Student: Which surface of the target does this nanobody cover? The target is the polymerase beta domain region protein from Candidatus Roizmanbacteria.

Target sequence: MGNNLRKYLQVDNHKYMIDKKIKSIVSRYITNVKKQGIPVKGVYIFGSYAKGVANKHSDIDVCIISKKFGIDRQKERILLMNMRSDNDDLIEPHPFSPNDFSNPFDPLAYQIKKQGFLIM

Starting nanobody: EVQLVESGGGLVQAGGSLRLSCAASGFTFSDTEMDWYRQAPGKQRVVVASISTSGTPHYSNSVKGRFTISRDNAKNTVYLQMNSLKPEDTAVYYCAAMVPQEGNRLEEYWGQGTQVTVSS

A model of the two together, with the target as the first chain:
């Protein structure tokens, strides 16, 4: 018999409660990222929107996991920023390779796993 | 029901070796990153090793070069080979997983743990 300790992640905003409008903005952005030829393995919303403390001026922090990332994060972030439109200019993209995201010693990857919203 | 069951702990002399196993059930193991944590007496539970779905390992500095994490997706089992053990490695060792549940929730699971005691 295992005593499986079920531990709910400390997510200030209880992931499924994130505003549908915000989810819609992110989903449209991710659709465009895929159309630009970037395979997307996973997407998280994190930061103030995931914590439930965002206001209308807050950035939407979005983690995007793709096997095409992991070589030059600065260039990859600029590429992702250039894929935004006027309607999603609050999106702050954060690229990760699957391997880099799996690293629990990366402080940002760790934060996203513990506190973020899994979108896809 | 998610279950994680650790085994393989015991008493070992400094410099010795142990192999821990963690049998997993109740989720799609091959789609799930697996971690080993340890909790020394009077200390916080900390991650020591992680393995991605593709088998990419990550280690804390304190165990790098001495411990090897591996997985067998056919057996739904994750392993921790611990070599060159030191008294400082004395702890309860837990395997853990972040498993998506209904909706967008991520929940952390781990078992009851297995005691490793390293005598000088």

Tutor: All structures and outcomes here are computed, and none is measured. Numbering runs sequentially along each chain, without an antibody scheme. The binder's framework and CDR2 cover the target from N99 to F105. In CDR1, binder E33 pairs with target K113, while CDR3 reaches target Y44, K114 and L118.

Student: How does H58Y/Y59I compare with the start?

Tutor: It comes out behind in the prediction. Binder H58 in CDR2 lies against target S102, N103, P104 and F105, while binder Y59 only grazes F105. The mutant cannot be placed reliably, so its contacts are unknown and neither swap can be blamed alone. The start remains the working design.

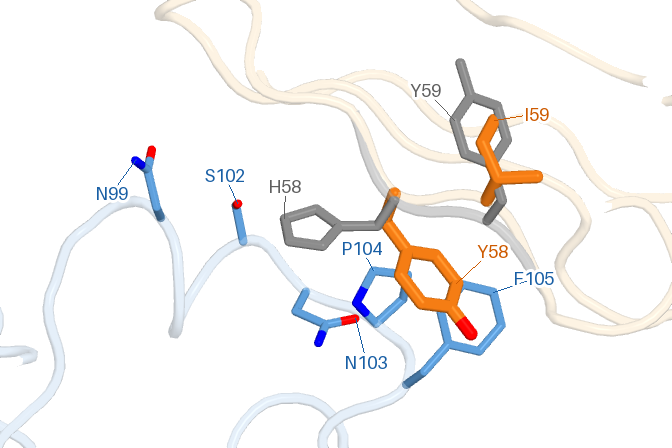
H58Y/Y59I laid onto the starting pose near target N99 and S102 to F105, with old side chains gray, new ones orange and target residues blue. These views use one predicted model apiece and draw its polar contacts as dashes; some don't hold up in repeat predictions, and the text doesn't count them.

Student: What about G103D/L106N in CDR3?

Tutor: That is a large predicted gain, and it becomes the working design. Binder L106 rests on target Y44, whereas N106 hydrogen-bonds to the backbone of target K113. Binder G103 has no steady partner, and D103 just brushes target H14 and F117. The binder also shifts: its M98 meets target K113, and its N104 trades a hydrogen bond to target L118 for contact with F117. An amide can bond to exposed backbone as leucine's side chain cannot, which may help, but the credit belongs to the pair.

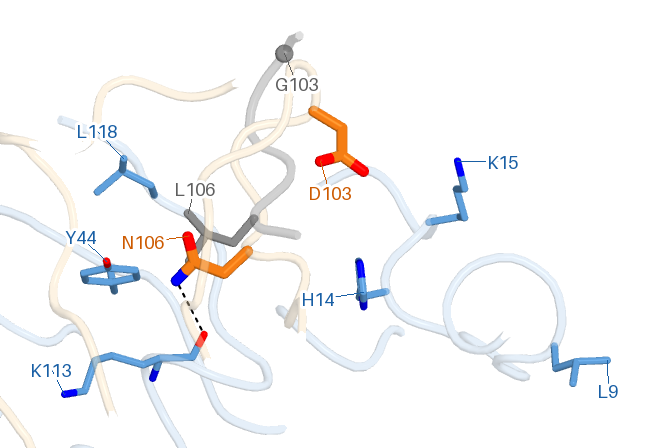
G103D/L106N with target H14, K15, Y44, K113 and L118.

Student: And H58Y alone, on this new design?

Tutor: It is expected to hurt. Tyrosine keeps histidine's contacts with target S102 through F105 and adds a hydrogen bond to the backbone of N99, while binder E33 gains one to target S102. The contacts don't explain the loss, and they show that added bonds need not improve a design.

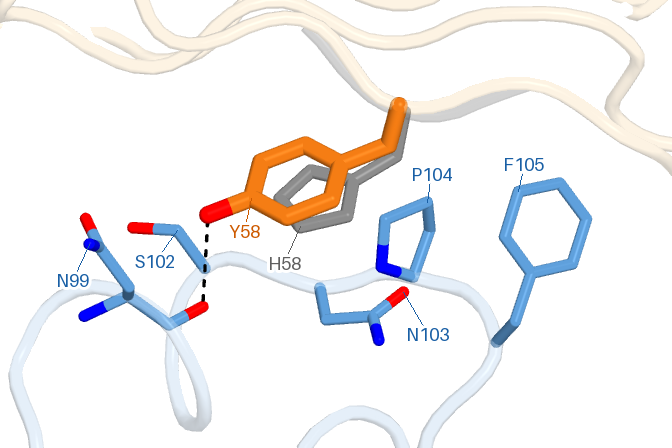
H58Y beside target N99 and S102 to F105.

Student: What does N106R/Y109L do?

Tutor: It underperforms badly in silico. The swaps remove the amide that bonds to target K113 and the tyrosine that leans on target K7. No dependable placement emerges for the mutant, and either swap could be responsible.

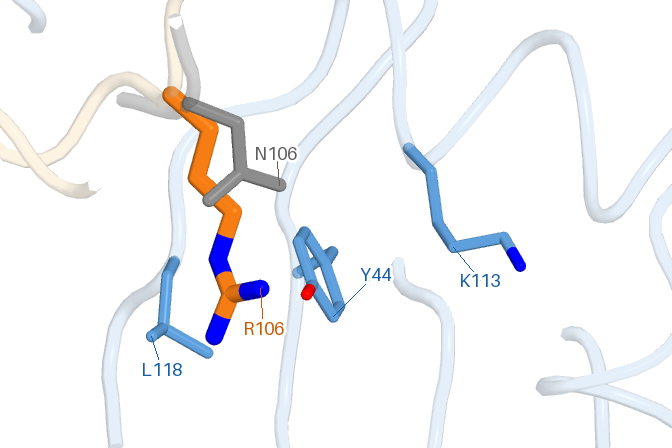
N106R near target Y44, K113 and L118.

Student: How does D103E fare?

Tutor: It is a far poorer predicted binder, with no trustworthy pose. Binder D103 only skims target H14 and F117, so its contacts leave this unexplained. Glutamate keeps the charge and adds one carbon, suggesting that length or the shape of CDR3 matters here.

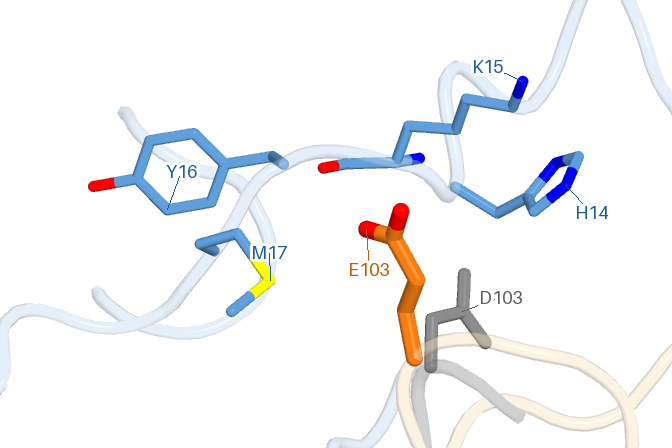
D103E near target H14, K15, Y16 and M17.

Student: What happens with R105G?

Tutor: A large predicted loss. Binder R105 lies against target H14 and F117 and hydrogen-bonds to the backbones of Y16 and A50. Glycine has no side chain to do either job, and the binder's position becomes uncertain. The arginine probably anchors CDR3 across separate stretches of the target.

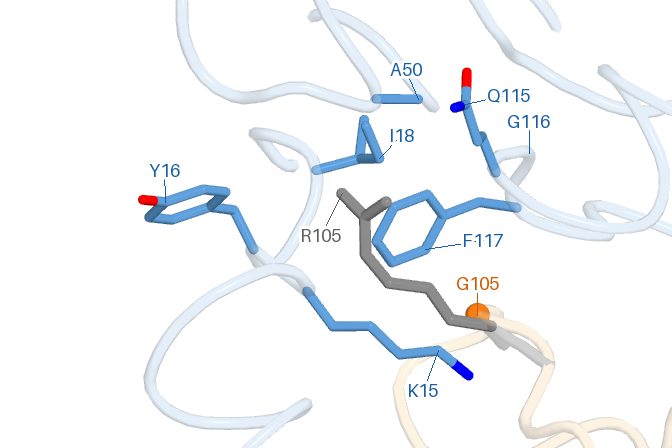
R105G amid target Y16, A50, Q115 and F117.

Student: And R105Q?

Tutor: It comes out behind in the prediction, though less severely. Glutamine still touches target F117 and bonds to the backbone of Q115, but loses H14, Y16 and A50. A shorter, neutral hydrogen-bond donor seems to do only part of arginine's work.

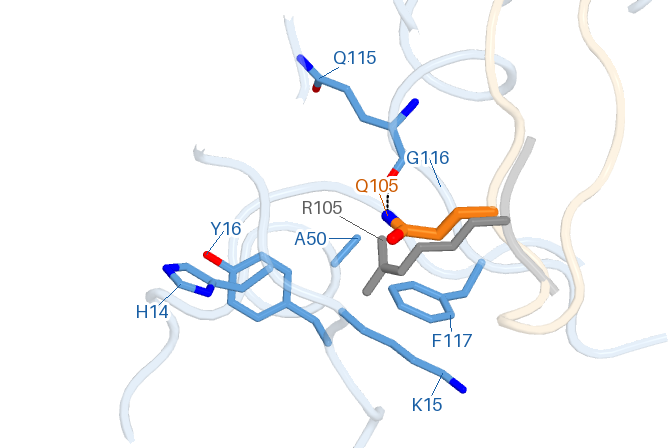
R105Q with target H14, Y16, A50, Q115 and F117.

Student: What about R105S?

Tutor: It is expected to hurt greatly, and the mutant has no reliable placement. Serine is polar, but presumably much too short to reach the target backbone groups that arginine holds.

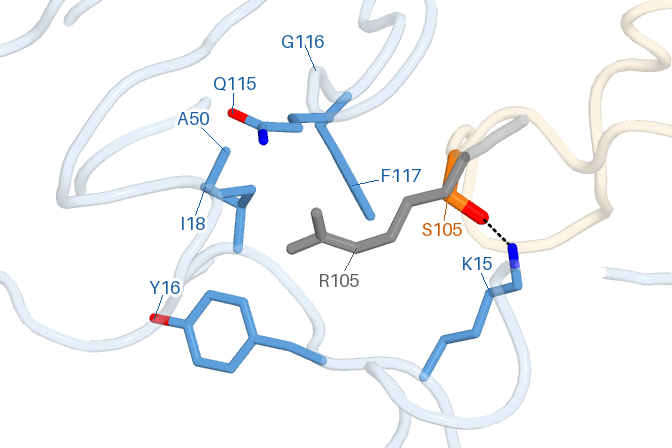
R105S near target Y16, A50, Q115 and F117.

Student: Over in CDR1, what does E33D do?

Tutor: It outperforms the working design in silico and is carried forward. Binder E33 touches target S102 and forms a salt bridge with K113, while the shorter aspartate only grazes both. Binder H58 also loses contact with target S102. The negative charge stays near the lysine, but these lighter contacts don't account for the gain.

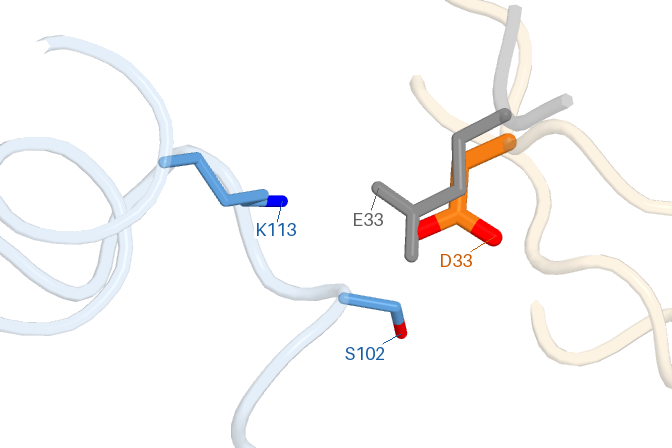
E33D beside target S102 and K113.

Student: How does D103F/R105L compare?

Tutor: It falls far behind in the prediction, without a credible pose. In the working design, binder D103 just brushes target F117, while R105 bonds to the target backbone at Y16, A50 and now Q115. Leucine's side chain cannot make those bonds, a plausible cause, although losing the aspartate may cost as well.

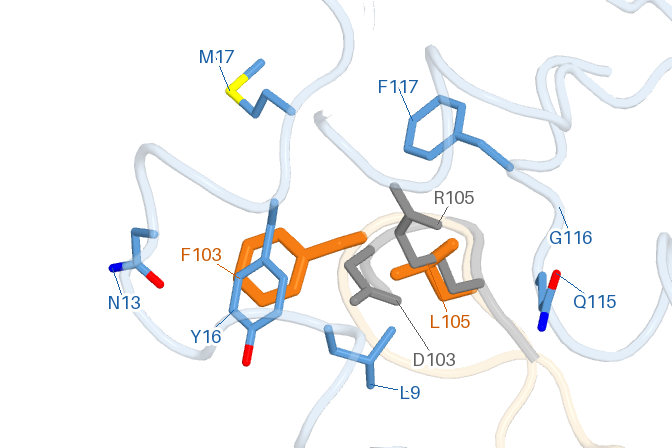
D103F/R105L with target N13, Y16, Q115 and F117.

Student: What about N104G?

Tutor: The prediction is essentially level, so N104 stays. The binder's asparagine sits against target F117 and L118. Glycine gives that up but keeps the backbone-to-backbone hydrogen bond with L118, and binder P100 comes into contact with that leucine. The main chain may matter more here than the side chain.

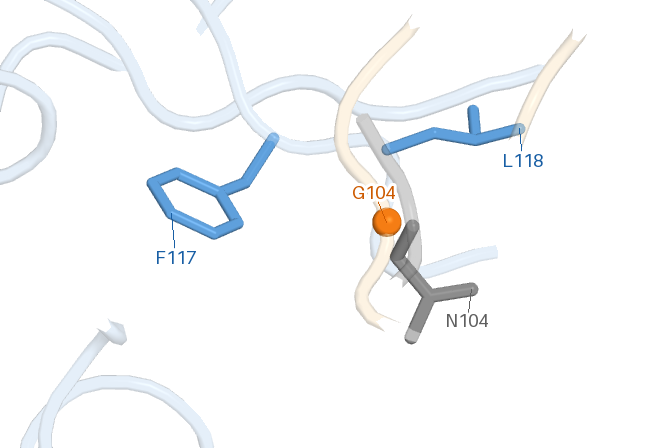
N104G beside target F117 and L118.

Student: And M98W?

Tutor: It performs about the same in silico and is not kept. Methionine and tryptophan both lie against target Y110, K113 and K114. Binder P100 gains contact with target L118, while binder E108 loses its salt bridge to target K114, changes that may offset each other.

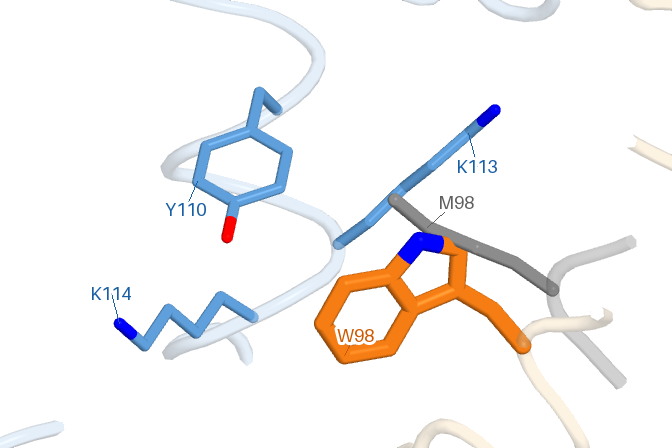
M98W against target Y110, K113 and K114.

Student: What comes of D103E/R105I?

Tutor: It is a much poorer predicted binder. Both new side chains touch target K15, and isoleucine keeps F117, but arginine's bonds to the target backbone vanish. Binder N106 also loses its bond to target K113, and binder M98 leaves target Y110. A new hydrogen bond from binder S54 to target N99 apparently cannot compensate.

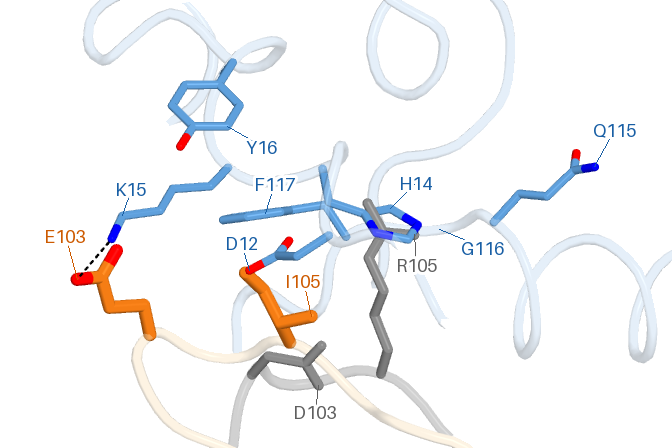
D103E/R105I with target H14, K15, Y16, Q115 and F117.

Student: How about H58L/N104E?

Tutor: That brings a large predicted loss. Binder L58 keeps target N103 but loses P104 and F105, where histidine's flat ring may fit better. Binder E104 retains the backbone bond to target L118 and forms a salt bridge with K23. As the binder moves, its D33 bonds to target S102 and its D103 pairs with target K15, but its R105 lets go of target Y16. Neither swap is isolated, though the new charge pairs evidently fall short.

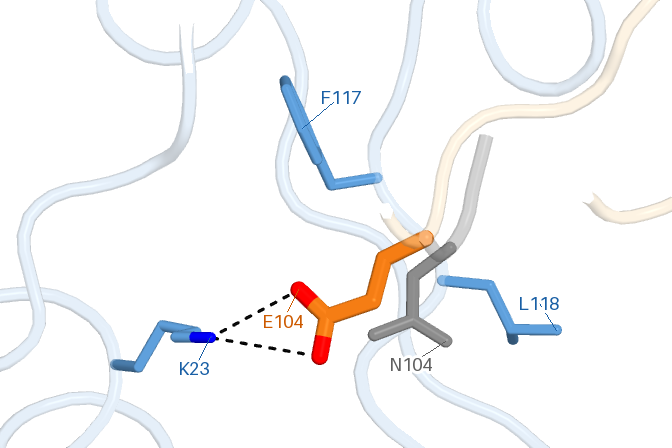
N104E near target K23, F117 and L118.

Student: What does S52G/P100L do?

Tutor: It comes out ahead in the prediction, and both swaps join the working design. Binder position 52 in CDR2 only skims target S102, whether serine or glycine. In CDR3, P100 has no steady contact, whereas L100 settles against target L118. That hydrophobic pairing is a likely contributor, although glycine's share cannot be separated.

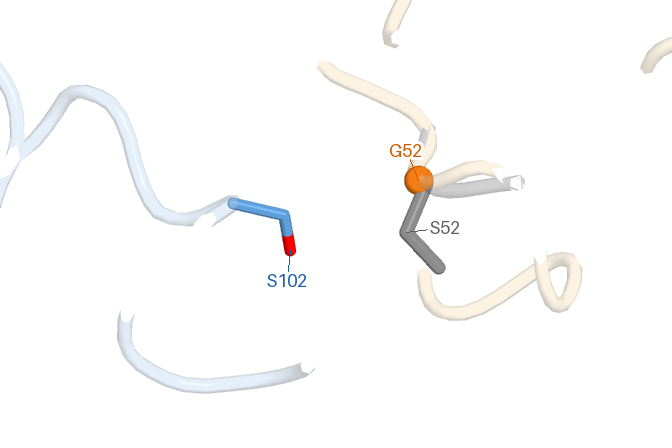
S52G beside target S102.

Student: And R105P?

Tutor: It underperforms heavily in silico. Proline retains target F117 but none of arginine's bonds to the backbones of H14, Y16, A50 and Q115. The binder repositions: its D103 pairs with target K23 and takes over the L118 backbone bond from binder N104, while its M98 loses target Y110. Proline donates no hydrogen bonds and may also distort the loop.

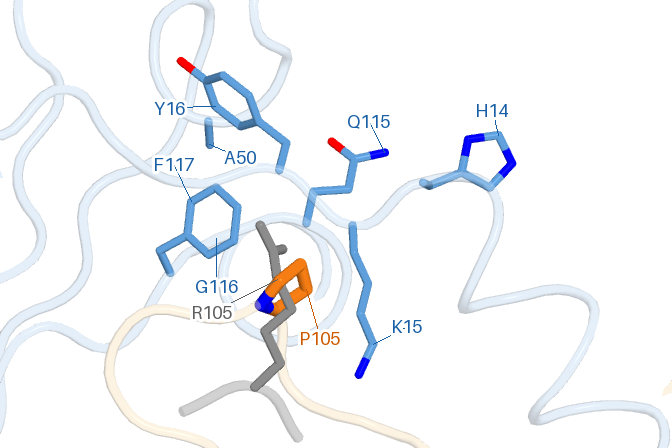
R105P amid target H14, Y16, A50, Q115 and F117.

Student: How does M98W do with L100 present?

Tutor: The prediction is again about even, and methionine stays. Tryptophan covers the same target Y110, K113 and K114, and binder E108 again loses its salt bridge. Extra bulk seems to bring no net benefit on this helix.

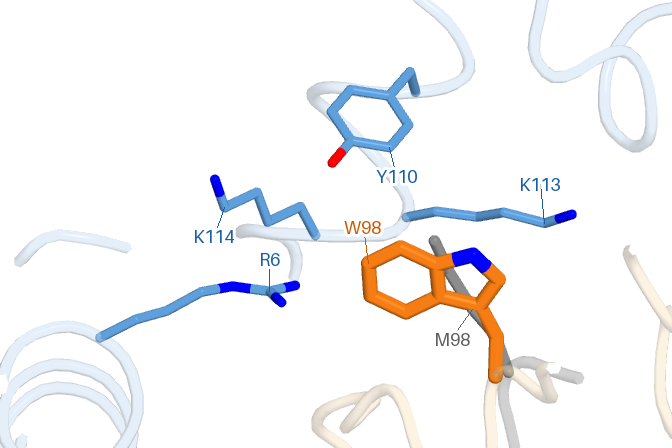
M98W with target R6, Y110, K113 and K114.

Student: Which design is best overall?

Tutor: The one carrying E33D/S52G/P100L/G103D/L106N. It is a far better predicted binder than the start, and its interface is modelled with confidence.

Its sequence: EVQLVESGGGLVQAGGSLRLSCAASGFTFSDTDMDWYRQAPGKQRVVVASIGTSGTPHYSNSVKGRFTISRDNAKNTVYLQMNSLKPEDTAVYYCAAMVLQEDNRNEEYWGQGTQVTVSS

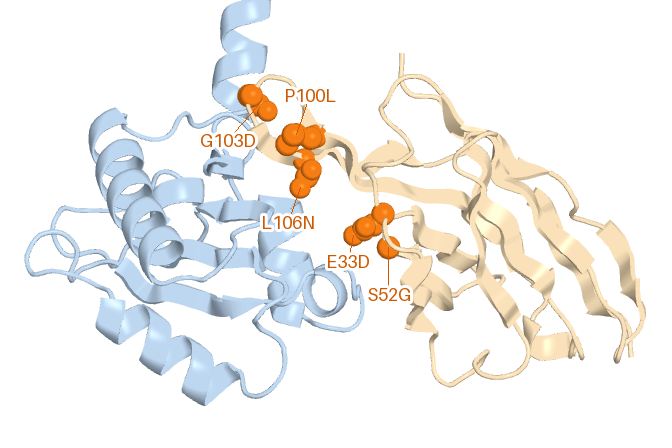
The whole final complex, with the target pale blue, the binder pale orange and side chains that differ from the start as orange spheres.

Student: So what does this target want from a binder?

Tutor: The predictions favor a CDR3 that bonds to exposed target backbone. Binder position 105 needs arginine, reaching target H14, Y16, A50 and Q115 while resting on F117. Binder N106 bonds to target Y44 and K113, and the main chain at 104 pairs with target L118. Around them, the favored binder residues are aspartate at 103, leucine at 100 against target L118, and methionine or tryptophan at 98 along the target helix.

Acidic binder residues D33 and E108 pair with target K113 and K114 in the final model. Binder H58, V47, S50 and S60 cover the target's P104 and F105 patch, and binder T56 bonds to target N99. The predictions argue against replacing binder R105, lengthening D103 to glutamate or exchanging H58, even when the mutant gains a hydrogen bond or salt bridge.